Changing an antibody against a Lachnospiraceae poly(A) polymerase

The target, poly(A) polymerase from Lachnospiraceae, possibly a single domain: MKVREIENPIKFFSIVDRCQGDVELVSGVGDCINLKSKVTQMYTLVNVFRCGYVRELELSVPNPSDRELIDRSL

The starting antibody Fv, with heavy and light chains each numbered sequentially: VH: EVQLVESGGGLVKPGGSLKLSCAASGFTFKLAKMSWVRQTPEKRLEWVAMIYPLDGKKYYPDSVKGRFTISRDNAKNTLYLQMSSLRSEDTAMYYCARNVANKGLAYWGQGTLVTVSA VL: DIQMTQSPASQSASLGESVTITCLASQTIGKNLAWYQQKPGKSPQLLIYAADNLEDGVPSRFSGSGSGTKFSFKISSLQAEDFVSYYCQQFYSLPYTFGGGTKLEIK

The predicted pose of the binder on its target:
Amino acid sequence: MKVREIENPIKFFSIVDRCQGDVELVSGVGDCINLKSKVTQMYTLVNVFRCGYVRELELSVPNPSDRELIDRSL
Amino acid sequence: EVQLVESGGGLVKPGGSLKLSCAASGFTFKLAKMSWVRQTPEKRLEWVAMIYPLDGKKYYPDSVKGRFTISRDNAKNTLYLQMSSLRSEDTAMYYCARNVANKGLAYWGQGTLVTVSA
Amino acid sequence: DIQMTQSPASQSASLGESVTITCLASQTIGKNLAWYQQKPGKSPQLLIYAADNLEDGVPSRFSGSGSGTKFSFKISSLQAEDFVSYYCQQFYSLPYTFGGGTKLEIK
């Protein structure tokens, strides 16, 4: 699933933290980074959210209830 | 060019232990989601372990859970499978594979043979 | 766990013919299905991903279709090198599971 126009990384990670299952950030080369850990969120903040705003992220979210949570929150 | 080279297979008695290695190159190993897959003598394929990059979260099927441990050393670009309490049904060719989003197991090594026999 | 039922287990065909291999999933997997080719003594190689997308470098005579629970893999105009084994795999949920395989033989 694609998530667009992310202006607040703190809000984004708080939504991810409320997910029950894995939330994978997908790179352009197909790497899958699990955002359900602090080490991975820190990596993403430093390397992806450098300017505080992200136009688009590709997520893989296996749990259907988590997909609904992300959709209604972002 | 993605390359995956398995090693450490051999003959082992039931109840024994063995540690497999997979040397990886041609991609950013520390960011890759990696798996082990085995192929039995009857040619059936079975996924046996997966590890996430960064946080190192691990998953196993019930057939090997508690007996197998996947691990990684990002400094050496190496994936491991520690196998213990081995059984005859664990006899297989063991493959290292790189998971790619939307593609499944896009890259496979050549395999290393594990034979469990009295 | 999601069971993958692959049929047929073996198939004979002649050069230039077309063959179709089927995989059935025990529950919906959307399009989260891959097809692999395995030559004797070699590891599996990805041919088709996400049910119907050709991996780079795969000849266009290979194709896939389907979604949900029923999937088809087709080889048009069989070449000599195509008489090897084929497997489907779901990557929808853990544990990832494979079909039982199909051995394609020349006759």

Every structure and effect described here is a computed prediction, and none has been confirmed by experiment.

Will heavy L54S let the binder engage the target more strongly?

Prediction: No, far less strongly. Heavy Leu54, in CDR-H2, rests against Ile33 on a target strand and Tyr43 on a target helix. Serine is short and polar, and probably leaves this hydrophobic patch uncovered. The mutant cannot be placed reliably on the target, so the starting design remains the parent sequence.

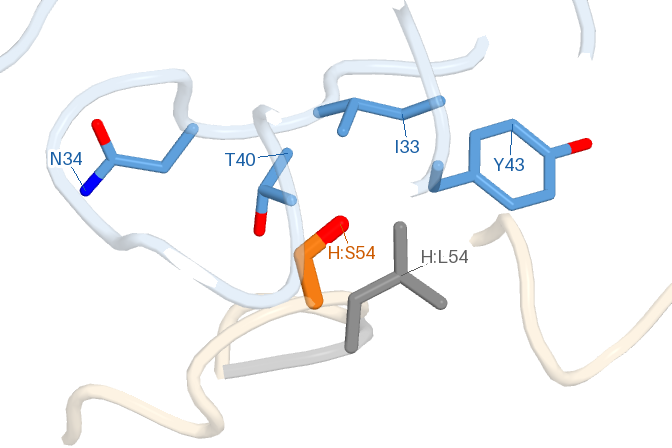
Heavy L54S overlaid on the parent's pose near target Ile33 and Tyr43, with the old side chain gray, the new one orange and target residues blue. Throughout, dashed lines are the polar contacts of just the one model drawn; the text counts only contacts that most of the models share.

Is binding lost with heavy D55F?

Prediction: Yes, binding declines sharply. Heavy Asp55, also in CDR-H2, lies against Ser37 in a target loop. With phenylalanine, no dependable binding mode emerges. A large aromatic ring may be too bulky for this polar spot, and we keep the aspartate.

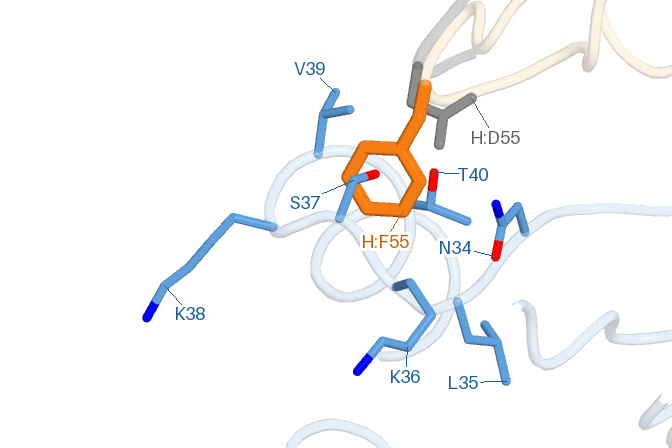
Heavy D55F overlaid on the parent's pose, with target Asn34, Ser37 and Thr40.

Would the heavy Y52F/D55L mutant be a stronger or a weaker candidate for binding the target?

Prediction: Much weaker, it seems. Heavy Tyr52 in CDR-H2 hydrogen-bonds to target Glu24 and lies against both Glu24 and Asn34. Phenylalanine keeps the ring but lacks the hydroxyl, while leucine puts a hydrophobic group where heavy Asp55 meets target Ser37. The mutant's placement is uncertain, and either change could be responsible. Neither is kept.

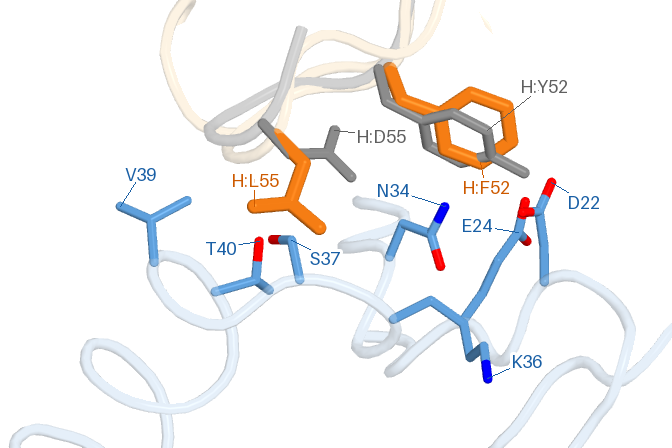
Heavy Y52F/D55L overlaid on the parent's pose, with target Glu24, Asn34 and Ser37.

Will heavy Y52L/Y59I give a tighter hold on the target?

Prediction: No, a far looser one. Leucine removes both the ring and the hydroxyl that heavy Tyr52 offers to target Glu24 and Asn34. Heavy Tyr59, further along CDR-H2, has no consistent target contact in the parent sequence. That makes position 52 the likelier cause, although the changes come together and yield no trustworthy complex to inspect. Both tyrosines stay.

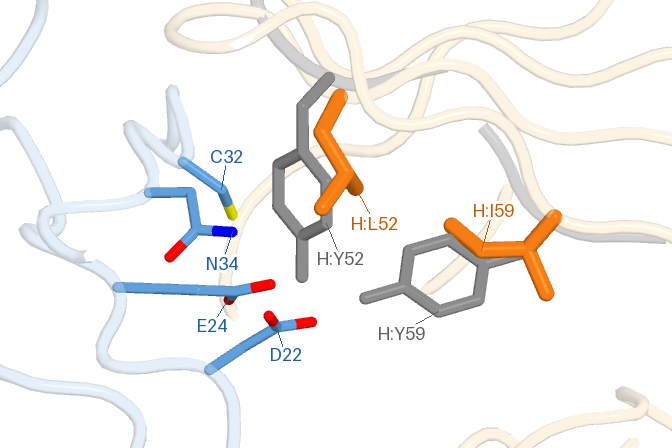
Heavy Y52L/Y59I overlaid on the parent's pose, with target Asp22, Glu24 and Asn34.

Is binding lost with heavy D55L/R98H?

Prediction: Yes, binding falls steeply. Heavy Arg98 in CDR-H3 forms a salt bridge with target Asp31 and a hydrogen bond to the backbone of target Val29. Histidine is shorter and mostly uncharged, so it would struggle to supply either. But leucine again replaces heavy Asp55 beside target Ser37, and we cannot divide the blame. The mutant finds no settled position and is set aside.

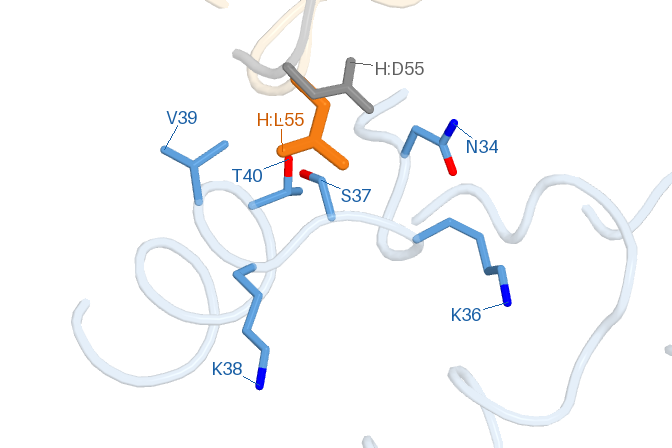
The heavy D55L change overlaid on the parent's pose, with target Asn34, Ser37 and Thr40.

Would light N32Y make a stronger or a weaker candidate?

Prediction: Neither; it seems equivalent. Light Asn32 in CDR-L1 makes no regular contact with the target. Tyrosine reaches far enough to lie against target Pro62, a common pairing of rings, yet the added contact brings no clear benefit. The parent sequence is unchanged.

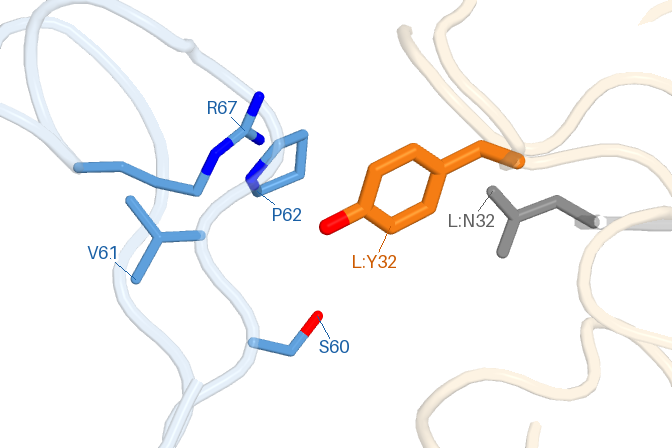
Light N32Y, with target Ser60, Val61, Pro62 and Arg67.

Will heavy Y52G/V100I let the binder engage the target more strongly?

Prediction: No, much less strongly. Glycine strips away the side chain with which heavy Tyr52 meets target Glu24 and Asn34, and makes the loop more flexible. Isoleucine only adds a carbon to heavy Val100, which sits against target Gly30 from CDR-H3. The mutant has no credible docked arrangement and is dropped. Losing the tyrosine is the more drastic change, and so the more plausible cause.

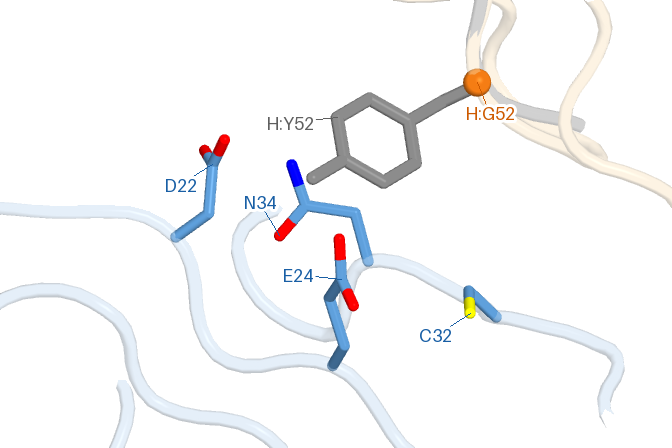
The heavy Y52G change overlaid on the parent's pose, with target Asp22, Glu24, Cys32 and Asn34.

Is binding lost with heavy A101N?

Prediction: Yes, binding declines. Heavy Ala101 in CDR-H3 nestles against target Val26 and Gly30, and its backbone hydrogen-bonds to that of Gly30. Such a close approach leaves little room, and the larger, polar asparagine may push the backbones apart. Its own contacts cannot be read with confidence, and alanine stays.

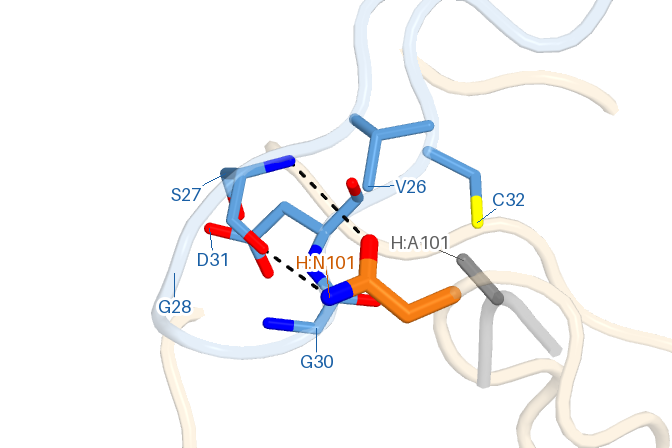
Heavy A101N, with target Val26, Gly30 and Cys32.

Would light N32R be a stronger or a weaker candidate for binding the target?

Prediction: Stronger, it seems. Where light Asn32 has no lasting contact, the long arginine just grazes target Ser60. Elsewhere, heavy Pro53 comes to rest against target Ile33, and heavy Arg98 gives up its hydrogen bond to the target Val29 backbone. The binder may be settling a little differently, but these contacts do not clearly explain the gain. This mutant becomes the parent sequence.

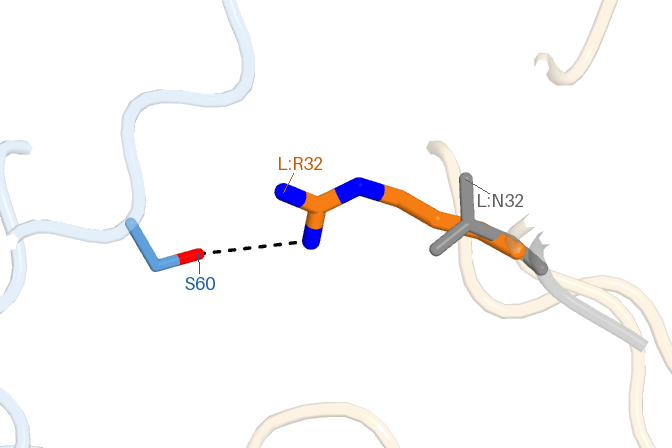
Light N32R, with target Ser60.

Will heavy D55S together with light Y92Q strengthen the binder's grip?

Prediction: Yes, it grips more strongly. In the current parent sequence, heavy Asp55 lies against target Ser37 and hydrogen-bonds to it. Serine gives up that bond and only brushes target Asn34, Ser37 and Thr40. In CDR-L3, light Tyr92 has no steady partner, while glutamine lightly meets target Pro62.

Such faint contacts leave the gain unexplained. A small, neutral serine might fit more easily near the target's acidic residues, but neither change is tested alone. Both join light Arg32 in the parent sequence.

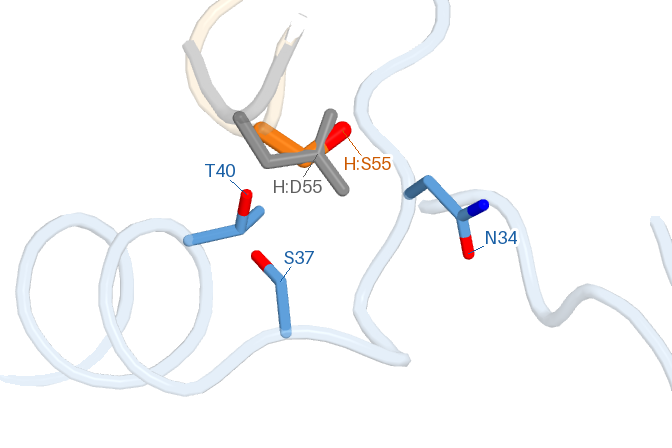
The heavy D55S change, with target Asn34, Ser37 and Thr40.

Is binding lost with heavy R98L?

Prediction: Yes, binding drops greatly. Heavy Arg98 forms its salt bridge with target Asp31, whereas leucine offers neither charge nor a side-chain hydrogen bond, and the complex becomes poorly defined. Because this change comes alone, it shows that the arginine matters, most likely through that charge pair. Arginine is retained.

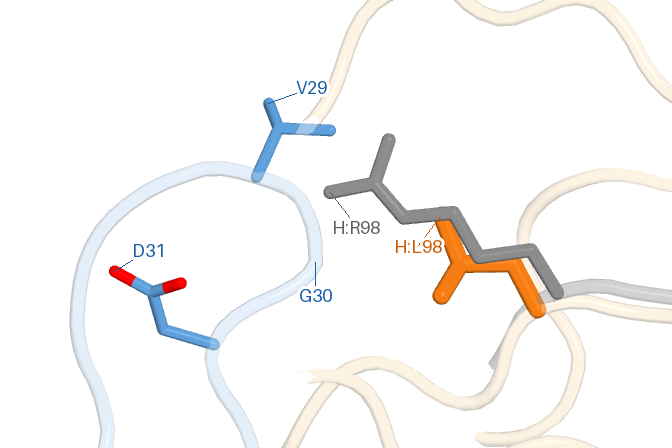
Heavy R98L, with target Val29, Gly30 and Asp31.

Would heavy L31N/S55T make a stronger or a weaker candidate?

Prediction: Far weaker, it seems. Heavy Leu31 in CDR-H1 leans on the ring of target Tyr43, and the polar asparagine is probably a poorer partner for it. Threonine adds a branching methyl to heavy Ser55, close to target Asn34, Ser37 and Thr40. Lost hydrophobic contact, crowding or both could explain why the mutant has no well-supported placement. Neither change goes forward.

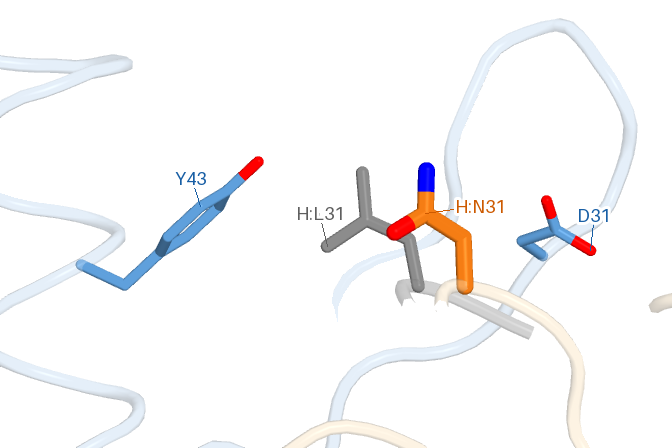
The heavy L31N change, with target Asp31 and Tyr43.

Will heavy K58S/V100I let the binder engage the target more strongly?

Prediction: Yes, more strongly. At heavy position 58 in CDR-H2, neither lysine nor serine keeps in contact with the target. Heavy Ile100 sits against target Gly30, just as valine does. The extra carbon may cover the glycine more fully, or the serine may act through its loop; the contacts do not tell us which. Isoleucine is evidently tolerated, which points further toward the lost tyrosine in heavy Y52G/V100I. Both changes enter the parent sequence.

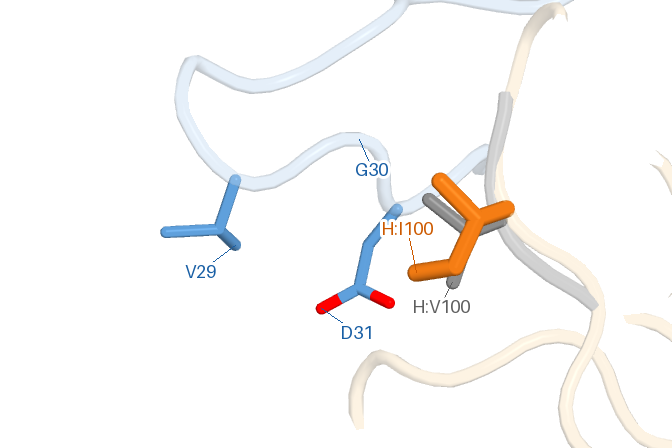
The heavy V100I change, with target Val29, Gly30 and Asp31.

Is binding lost with heavy R98M/A101F?

Prediction: Yes, binding declines severely. Methionine has some of the reach of heavy Arg98 but no charge for target Asp31. Phenylalanine puts a large ring where heavy Ala101 fits closely against target Val26 and Gly30. Earlier single changes suggest both positions are sensitive, so either could account for the lack of a convincing complex. The parent sequence stands.

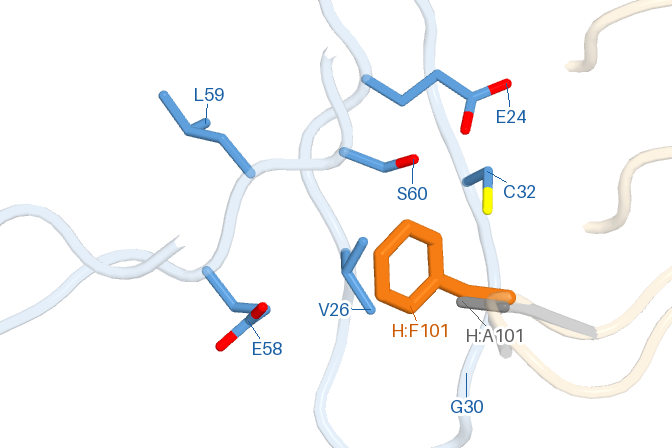
The heavy A101F change overlaid on the parent's pose, with target Glu24, Val26, Gly30 and Cys32.

Would heavy S55D/K57T be a stronger or a weaker candidate for binding the target?

Prediction: Weaker, it seems. Unlike the lightly touching serine, heavy Asp55 hydrogen-bonds to target Asn34 and Ser37. However, heavy Lys57 in CDR-H2 forms a salt bridge with target Asp22 in the parent sequence, and threonine merely skims target Asn34. Heavy Tyr52 also loses its hydrogen bond and packing with target Asp22, and heavy Pro53 leaves target Ile33.

Light Arg32 and Gln92 gain hydrogen bonds to target Ser60 and the Pro62 backbone, respectively, but these apparently do not compensate. Together the changes make CDR-H2 more negative beside an acidic surface, which may be the trouble. Neither is kept.

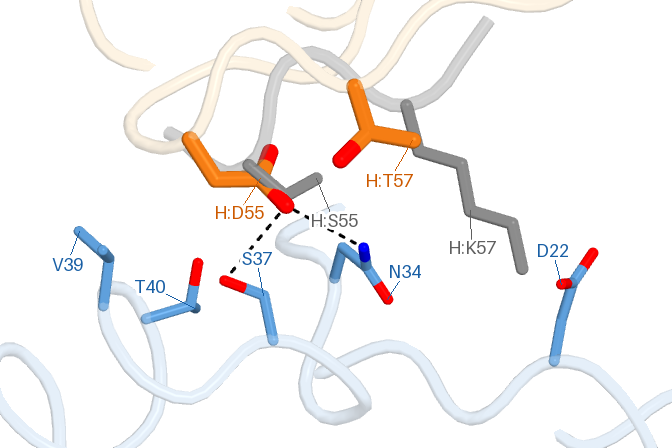
Heavy S55D/K57T, with target Asp22, Asn34 and Ser37.

Will heavy T28N/I100L give a tighter hold on the target?

Prediction: No, about the same hold. Heavy Thr28 in CDR-H1 only grazes target Asp31, and asparagine makes no consistent contact. Heavy Leu100 keeps isoleucine's contact with target Gly30 and also reaches Asp31, while heavy Ala101 no longer packs against Gly30. These small shifts may cancel, and the parent sequence stays.

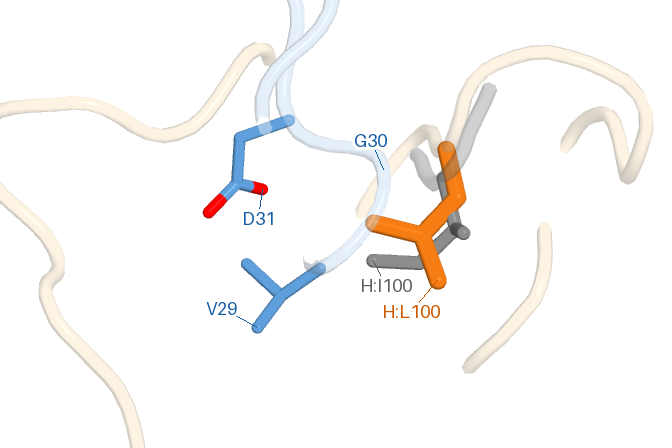
The heavy I100L change, with target Val29, Gly30 and Asp31.

The best design overall carries heavy D55S/K58S/V100I and light N32R/Y92Q. It is predicted to bind far better than the starting design, with moderate confidence in the modelled interface.

Its sequence is: VH: EVQLVESGGGLVKPGGSLKLSCAASGFTFKLAKMSWVRQTPEKRLEWVAMIYPLSGKSYYPDSVKGRFTISRDNAKNTLYLQMSSLRSEDTAMYYCARNIANKGLAYWGQGTLVTVSA VL: DIQMTQSPASQSASLGESVTITCLASQTIGKRLAWYQQKPGKSPQLLIYAADNLEDGVPSRFSGSGSGTKFSFKISSLQAEDFVSYYCQQFQSLPYTFGGGTKLEIK

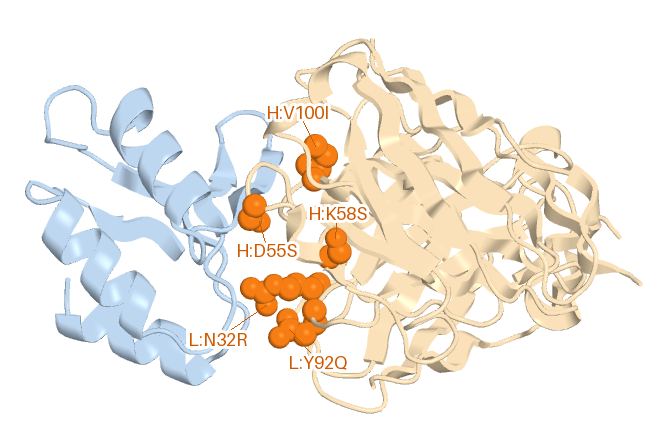
The whole final complex, with the target pale blue, the binder pale orange and the side chains that differ from the start as orange spheres.

What, then, does this target want? The predictions favor an interface carried by the heavy chain, with positive and hydrogen-bonding side chains facing the target's acids. Heavy Arg98 pairs with target Asp31, heavy Lys57 with target Asp22, and heavy Lys33, which is never varied, with target Glu24. Heavy Tyr52 hydrogen-bonds to target Asp22 and Glu24, and heavy Tyr59 to Asp22. Every mutant lacking heavy Tyr52 fares much worse, though each carries a second change.

They also favor hydrophobic cover for target Ile33 and Tyr43, supplied by heavy Leu54 with heavy Pro53 and Leu31 alongside. Against target Gly30, they favor a small alanine at heavy 101 and an aliphatic side chain at heavy 100. Heavy 55 does best as serine, with aspartate workable. At the edge, light Arg32 helps and light Gln92 belongs to a favorable pair, though neither makes a firm contact in the final design.

The changes to avoid, on these predictions, are a small polar residue at heavy 54, bulky hydrophobic groups at heavy 55, larger side chains at heavy 101, and loss of the positive charge at heavy 98 or probably at heavy 57. An added contact or hydrogen bond does not by itself make a better predicted binder.